# Side-chain requirements of a nanobody against a RelE/ParE family toxin

The nanobody considered here covers a largely helical surface of a bacterial RelE/ParE family toxin, part of a type II toxin-antitoxin system. The surface is rich in alanine, with acidic residues and a few larger aliphatic side chains among the small ones. Every structure and outcome below comes from computation, and none rests on a binding measurement.

Target sequence: MRVELSAYVEPDLDEIAAYIAADHPARAVSFIDEIAERFKRIGENPRLYQVRPDIRPDMRLAVHGKYLIMFWILVDSVSIERVVHGSRNLVDLAYPEGHTGNA

Starting nanobody: EVQLVESGGGLVQPGGSLRLSCAASGVTFRTYATGWFRQAPGKGREFVATHADRGGGVRTNYADSVKGRFTISRDNAGNSVYLQMNSLRAEDTAVYYCLFLVRLLSGGFILRLYWGQGTQVTVSS

Structure prediction before any mutation:
Amino acid sequence: MRVELSAYVEPDLDEIAAYIAADHPARAVSFIDEIAERFKRIGENPRLYQVRPDIRPDMRLAVHGKYLIMFWILVDSVSIERVVHGSRNLVDLAYPEGHTGNA
Amino acid sequence: EVQLVESGGGLVQPGGSLRLSCAASGVTFRTYATGWFRQAPGKGREFVATHADRGGGVRTNYADSVKGRFTISRDNAGNSVYLQMNSLRAEDTAVYYCLFLVRLLSGGFILRLYWGQGTQVTVSS
């Protein structure tokens, strides 16, 4: 399936890359490459990932190290919504800016 | 492309000082981290110092061999990094390379590491 990125993914990756780069600049590059590959694999078999309706209806999670990729399946595509550290409040992230129905 | 140009190297006596500079130019970018590595003849590149800005704070790290003698700094525009080298020793003789970890601001989310061409530092009487 085609993979689409929400407007929040780029800022999410920017925050993570800056955090990693403080101690490990080369690791920041490899991490971003790994995430891009993970997006591709999600698009290949998106239904292999657990649905988390406790966070948001039809929301799915993929685990990558300490980070979570939050996404759902649309009609023709997979929409990657967030990439965040697993300690974050996932419900707050699933409803950014309080825009209900923005999914 | 981003291009890095080092300067400030040269020949200096033991105990002397040099200040290296590295300027980045090219496409629009945001700098995540900068640093200095060095390479002595017949050896691999050795870490010297890094400077990273995590939005809320600045972090610097130094190799044990240079702590207290070398200081890394960066201008706020993020386009130049400096290495102040004091109390130089013969063992500091090497080619010094700057590096920049940047995000390119054209297209998608793209991180790149760039290395300078190197500047020679020779510590000899």

Residues are numbered sequentially along each chain, without an antibody numbering scheme. At the outset, the binder's CDR1 lies against target D14 and A17, its CDR2 against Y19, A22 and D23, and its CDR3 along a stretch from E10 to I32. Each design is made from, and compared with, the best one so far, called the incumbent.

## 1. A52->S/R54->L

Both edits fall in CDR2, where binder A52 touches target A22 and binder R54 lies against target Y19 and A22. The pair is predicted to leave binding about the same, and the incumbent stays. S52 has no persistent partner, and L54 only grazes target D14. The original contacts may contribute little, although the two edits could also offset each other.

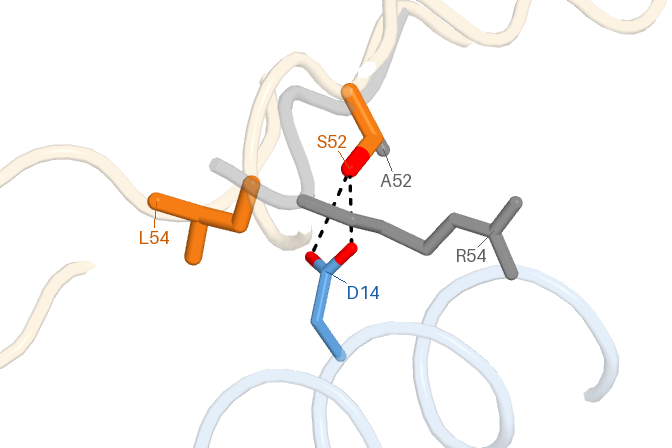
R54->L and A52->S near target D14, with the old binder laid onto the new pose; old side chains are gray, new ones orange and target residues blue. Dashes in these pictures mark polar contacts in a single prediction; some don't hold up in repeat predictions, and the text doesn't count them.

## 2. L111->S

Binder L111, in CDR3, rests on a nonpolar patch formed by target A28, V29 and I32. Serine here is predicted to weaken binding, and the edit is dropped. The complex cannot be modelled with confidence, but a small polar side chain would probably leave the patch poorly covered.

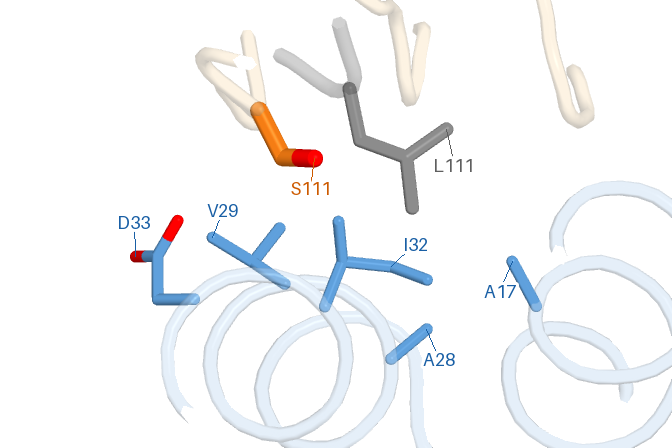
L111->S with target A17, A28, V29, I32 and D33.

## 3. L111->I

The same leucine, over target A28, V29 and I32, becomes its isomer, which branches closer to the backbone. No appreciable change in binding is predicted, so leucine remains. I111 touches only target I32, and in this setting that narrower hydrophobic contact appears to suffice.

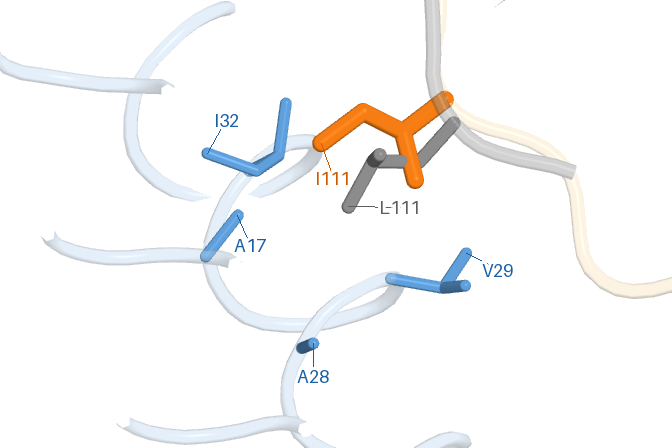
L111->I with target A17, A28, V29 and I32.

## 4. F109->Y

This edit adds a hydroxyl to binder F109, a CDR3 ring that contacts target E10, L13, D14 and I32. Predicted binding is essentially unchanged, and the incumbent stands. The pose is too uncertain to show whether the hydroxyl finds a partner.

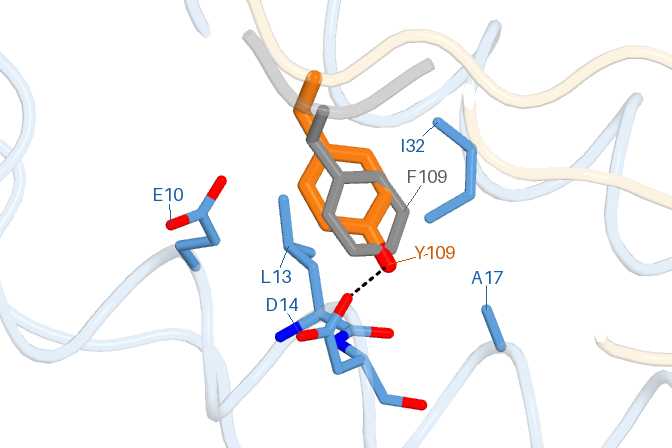
F109->Y with target E10, L13, D14, A17 and I32.

## 5. A52->I

Binder A52, whose methyl group meets target A22, is enlarged to isoleucine. The edit is predicted to strengthen binding greatly, and this design becomes the incumbent.

I52 reaches both target A21 and A22. Alanines leave room for an approaching side chain, and the larger residue plausibly buries more of their nonpolar surface. Other contacts shift as well. Binder R54 leaves target A22 for a salt bridge with D14, binder R112 gains one with target D33, and binder R59 loses its bridge to target D23. Some of the benefit may come from this rearrangement.

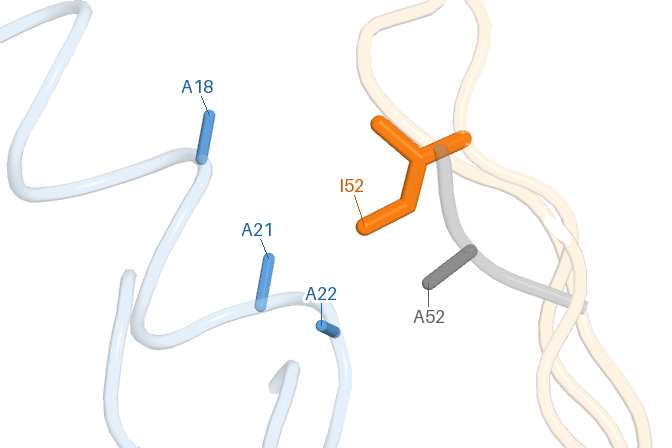
A52->I with target A18, A21 and A22.

## 6. L111->I

With I52 in place, isoleucine again replaces binder L111, which still covers target A28, V29 and I32. This time the edit is predicted to impair binding severely, and it is discarded. No reliable pose emerges. Perhaps the improved interface depends more on the exact reach of leucine, so that an edit tolerated in the starting design now carries a cost.

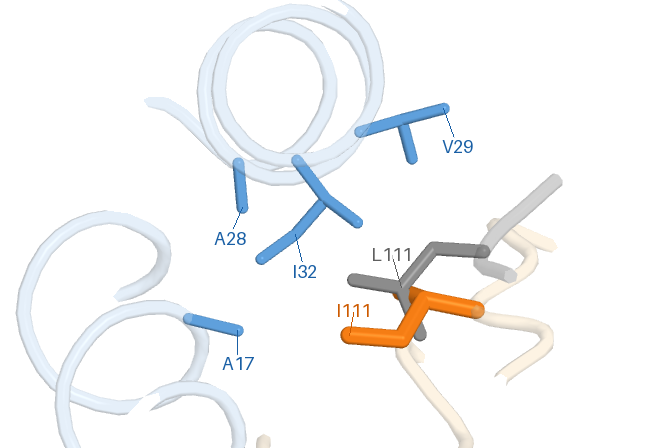
L111->I in the I52 background, with target A17, A28, V29 and I32.

## 7. T50->S/L111->W

Binder T50, in CDR2, hydrogen-bonds to the backbone of target A22 in the incumbent. It loses a methyl group, while binder L111, over target A28, V29 and I32, becomes tryptophan. Together the edits are predicted to weaken binding sharply, and neither is kept. The binder's placement is uncertain. An indole may be too bulky for the leucine site, but its effect cannot be separated from that of S50.

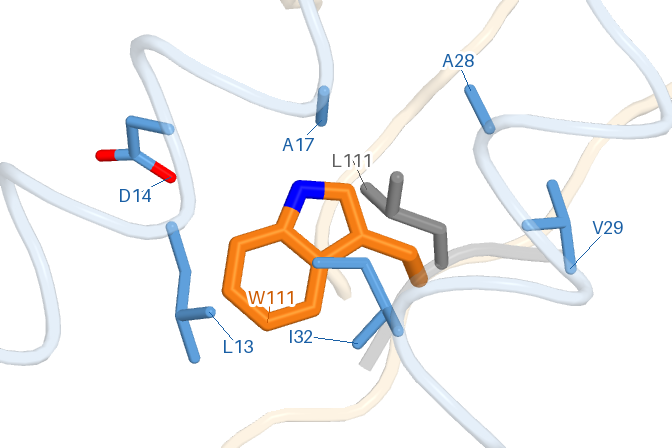
L111->W with target L13, D14, A17, A28, V29 and I32.

## 8. R54->S/L111->I

Serine replaces binder R54, now paired with target D14, and isoleucine replaces binder L111 on the target's A28, V29 and I32 patch. A large loss of binding is predicted, leaving the incumbent in place. There is no dependable model of the complex. Serine cannot form the salt bridge, but I111 alone is already very costly, so little can be inferred about position 54.

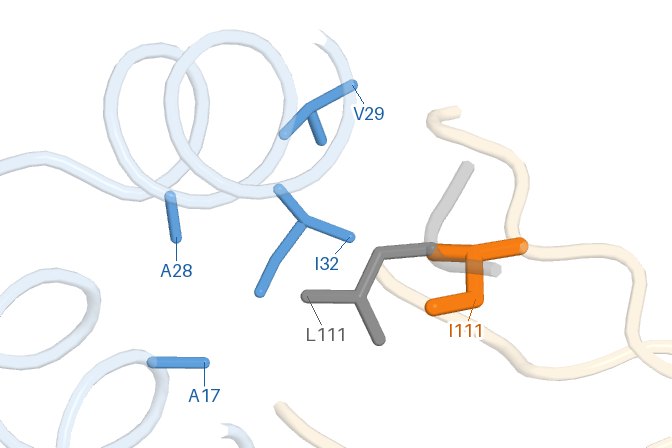
L111->I with target A17, A28, V29 and I32, the variant laid onto the earlier design's pose.

## 9. T50->S/F109->L

Binder T50, bonded to the backbone of target A22, again becomes serine. Binder F109, against target E10, L13, D14 and I32, becomes leucine. The combination is predicted to impair binding heavily and is set aside. Its pose is unresolved. Leucine may cover less surface than the flat ring, though S50, shared with design 7, could also be responsible.

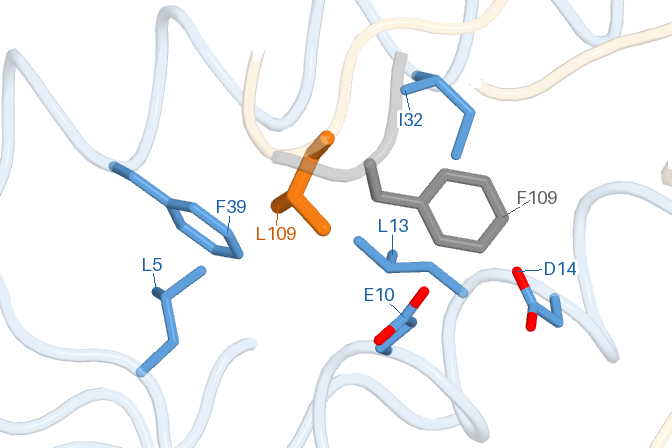
F109->L with target L5, E10, L13, D14, I32 and F39.

## 10. L99->R

Binder L99, at the base of CDR3, touches target P25 and is exchanged for arginine. This is predicted to improve binding, and R99 passes into the new incumbent. The arginine also lies against P25 and gains no salt bridge, so the contacts do not explain the result. A general attraction to this acidic surface is one possibility.

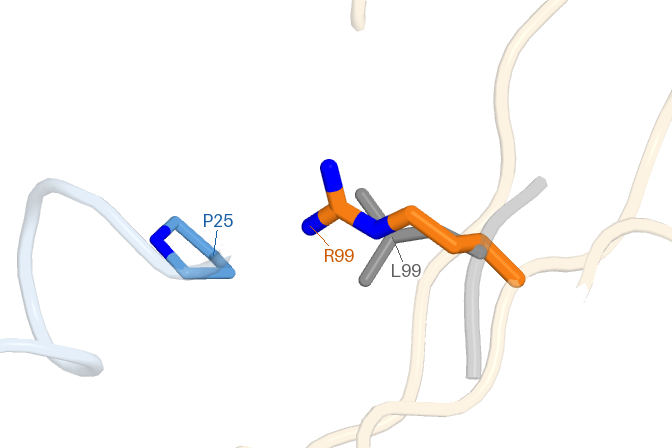
L99->R with target P25.

## 11. L111->I

The incumbent now carries I52 and R99, and isoleucine is once more substituted for binder L111 over target A28, V29 and I32. Binding is predicted to weaken greatly, so leucine is retained. The structure is again uncertain. Agreement with design 6 suggests that, once I52 is present, shape matters here as well as hydrophobicity.

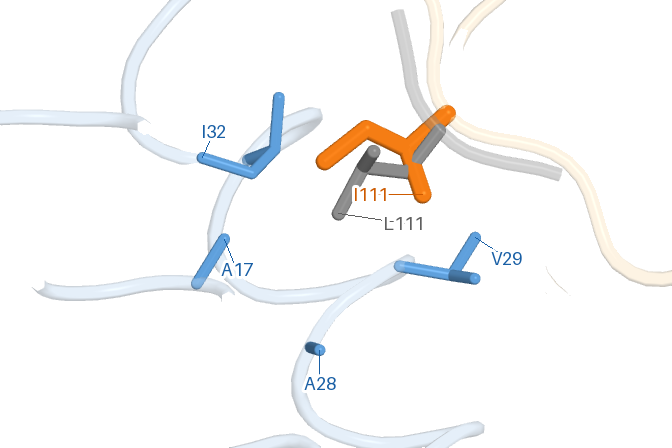
L111->I with target A17, A28, V29 and I32, the variant laid onto the earlier design's pose.

## 12. Y32->L/R99->V

Binder Y32, in CDR1, hydrogen-bonds to target D14 and rests against A17 and A18, while binder R99 touches target P25. Replacing them with leucine and valine is predicted to impair binding severely, and both edits are rejected. No trustworthy pose is obtained. Leucine cannot make the hydrogen bond and valine removes a recently favored arginine, so either could account for the loss.

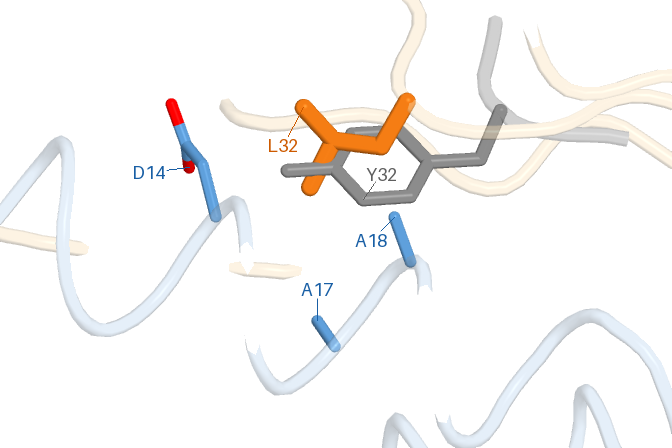
Y32->L with target D14, A17 and A18.

## 13. R54->I/F109->Y

Isoleucine takes the place of binder R54, which forms a salt bridge with target D14. Tyrosine replaces binder F109, which contacts target E10, L13, D14 and I32. The design is predicted to strengthen binding and becomes the incumbent, carrying both edits.

Y109 keeps the ring's contacts and adds hydrogen bonds to both the side chain and the backbone of target D14. I54 lies against target D14 and A18. Binder Y32 also closes onto D14, while binder L101 loses contact with target P25. The tyrosine may satisfy the aspartate as the arginine departs, leaving position 54 to supply nonpolar contact. F109->Y alone is neutral in the starting design, but neither edit is isolated in this background, so the credit belongs to the pair.

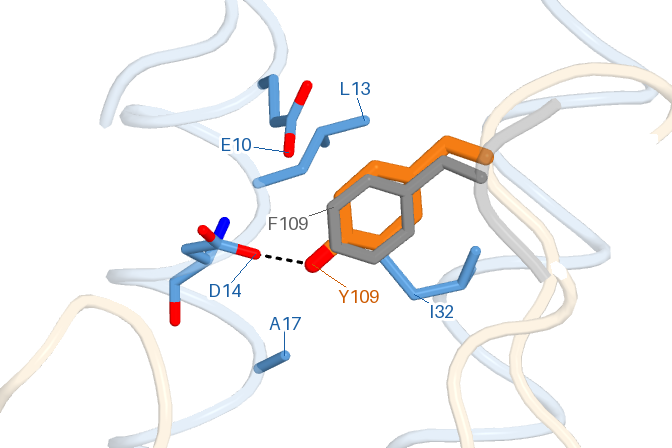
F109->Y with target E10, L13, D14, A17 and I32.

## 14. I54->S/Y109->H

Binder I54, against target D14 and A18, becomes serine. Binder Y109, which spans target E10, L13, D14 and I32 and hydrogen-bonds to D14, becomes histidine. The prediction is for much weaker binding, and the incumbent holds. The pose is not well defined. Both replacements are smaller and more polar, and lost contact at either site is a plausible cause.

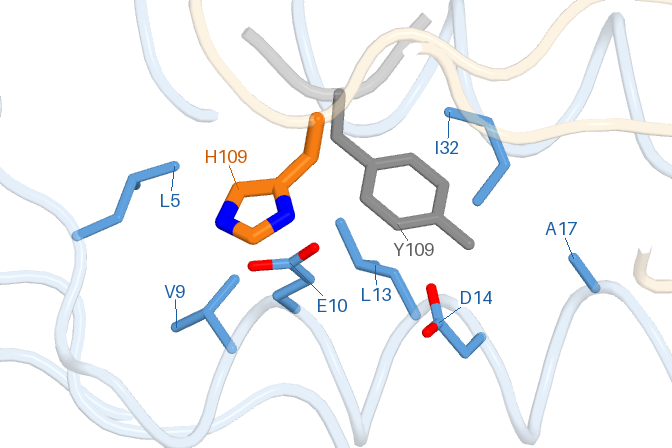
Y109->H with target L5, V9, E10, L13, D14, A17 and I32.

## 15. I54->K

Lysine alone replaces binder I54 beside target D14 and A18. This is predicted to weaken binding drastically and is not carried forward.

Despite the nearby aspartate, K54 makes no lasting contact with the target. Binder R30 pairs with D14 instead, while binder Y32 regains target A17 and binder L101 regains target P25. The loss of isoleucine's nonpolar contact is a likely cause. Arginine forms a salt bridge from this position in earlier designs, but a positive charge evidently does not guarantee one.

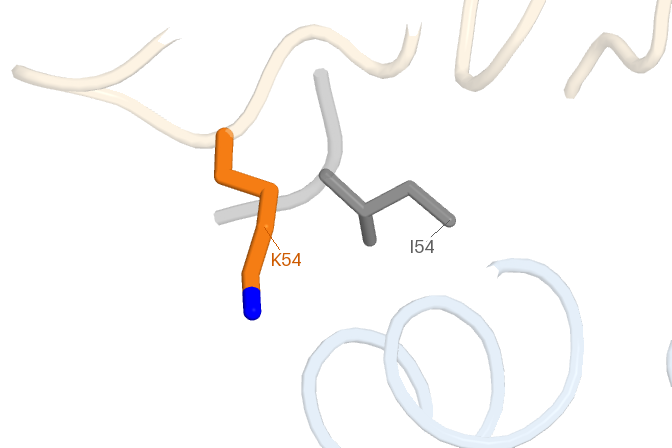
I54->K, with the old binder laid onto the new pose and no target residue close enough to be drawn.

## 16. T50->K/G57->Y

Neither binder T50 nor G57, both in CDR2, has a stable contact with the target in the current incumbent. They become lysine and tyrosine. The pair is predicted to improve binding, and the design takes over as incumbent.

K50 hydrogen-bonds to the backbone of target A22, and Y57 lies against target A18. The longer side chains appear to bridge gaps that threonine and glycine leave open, though their separate contributions are unknown.

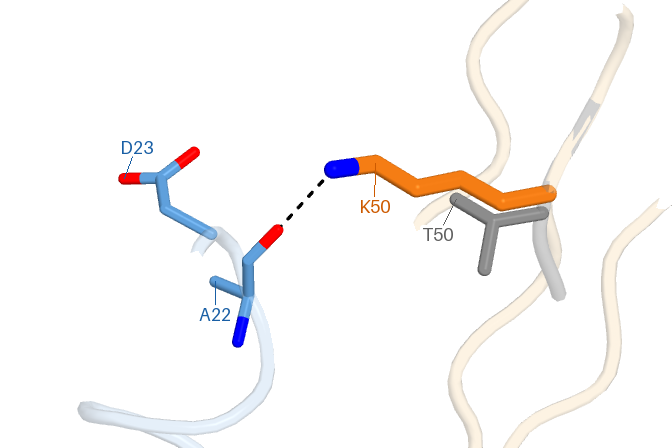
T50->K with target A22 and D23.

## 17. R103->S

Binder R103, in CDR3, forms a salt bridge with target E10 and is shortened to serine. The edit is predicted to impair binding greatly, so arginine stays. S103 does not engage the target, and a new contact between binder Y57 and target A22 does not compensate. Because the edit is made alone, it points to the charge and reach of arginine as important here.

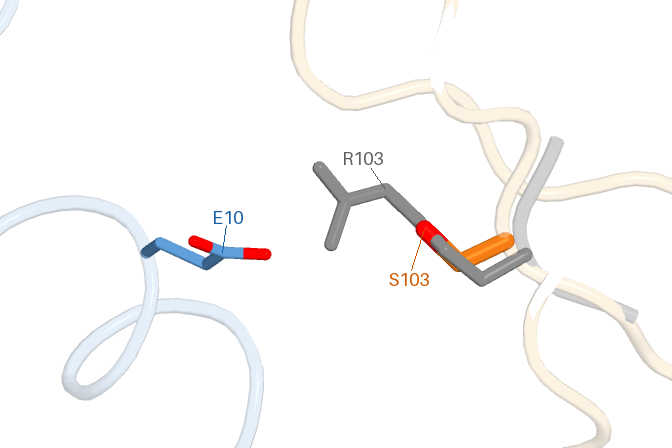
R103->S with target E10.

## 18. Y109->N

Asparagine replaces binder Y109, which touches target E10, L13, D14 and I32 and hydrogen-bonds to D14. A steep fall in binding is predicted, and the incumbent is unchanged. The complex cannot be placed reliably. Asparagine can form hydrogen bonds, but probably lacks the length to reach D14 and the ring surface to cover L13 and I32.

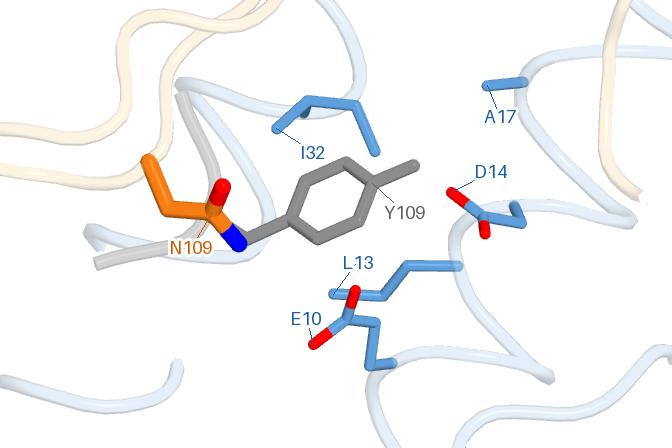
Y109->N with target E10, L13, D14, A17 and I32, the variant laid onto the earlier design's pose.

## What the predictions favor on this surface

The best design overall is design 16, which carries T50->K/A52->I/R54->I/G57->Y/L99->R/F109->Y. It is predicted to bind far more strongly than the starting nanobody, and its interface is modelled with confidence.

Final nanobody: EVQLVESGGGLVQPGGSLRLSCAASGVTFRTYATGWFRQAPGKGREFVAKHIDIGGYVRTNYADSVKGRFTISRDNAGNSVYLQMNSLRAEDTAVYYCRFLVRLLSGGYILRLYWGQGTQVTVSS

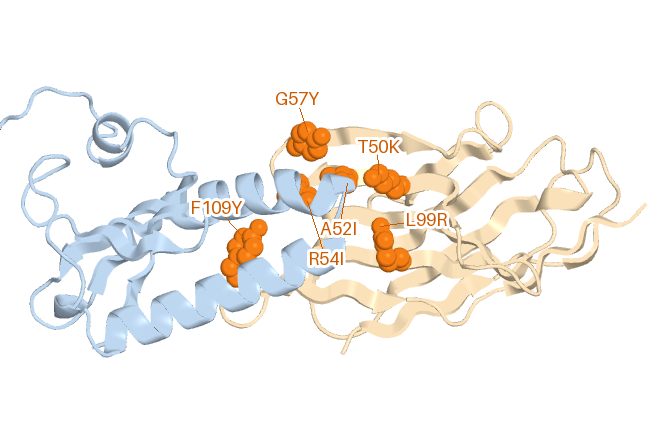
The final complex, with the target pale blue, the binder pale orange and side chains that differ from the start shown as orange spheres.

The predictions favor nonpolar side chains of suitable shape over the target's hydrophobic patches. Binder I52 covers target A22, and binder L111 covers target A28, V29 and I32, with binder L113 nearby on target P25 and A26. Binder I54 and Y57 meet target A18, although each enters alongside another edit.

They also favor well-placed partners for the target's acidic residues. An aromatic ring at binder position 109 spans target L13 and I32, and as tyrosine it joins binder Y32 in hydrogen bonding to target D14. Binder R103 pairs with target E10, and binder R112, never itself edited, with target D33. Binder K50 reaches the backbone of target A22, while arginine is preferred to leucine at binder position 99 for no clear structural reason.

The edits to avoid, according to the predictions, are those that shrink binder positions 103, 109 or 111 to small polar residues, place lysine at 54, or exchange L111 for isoleucine once I52 is present.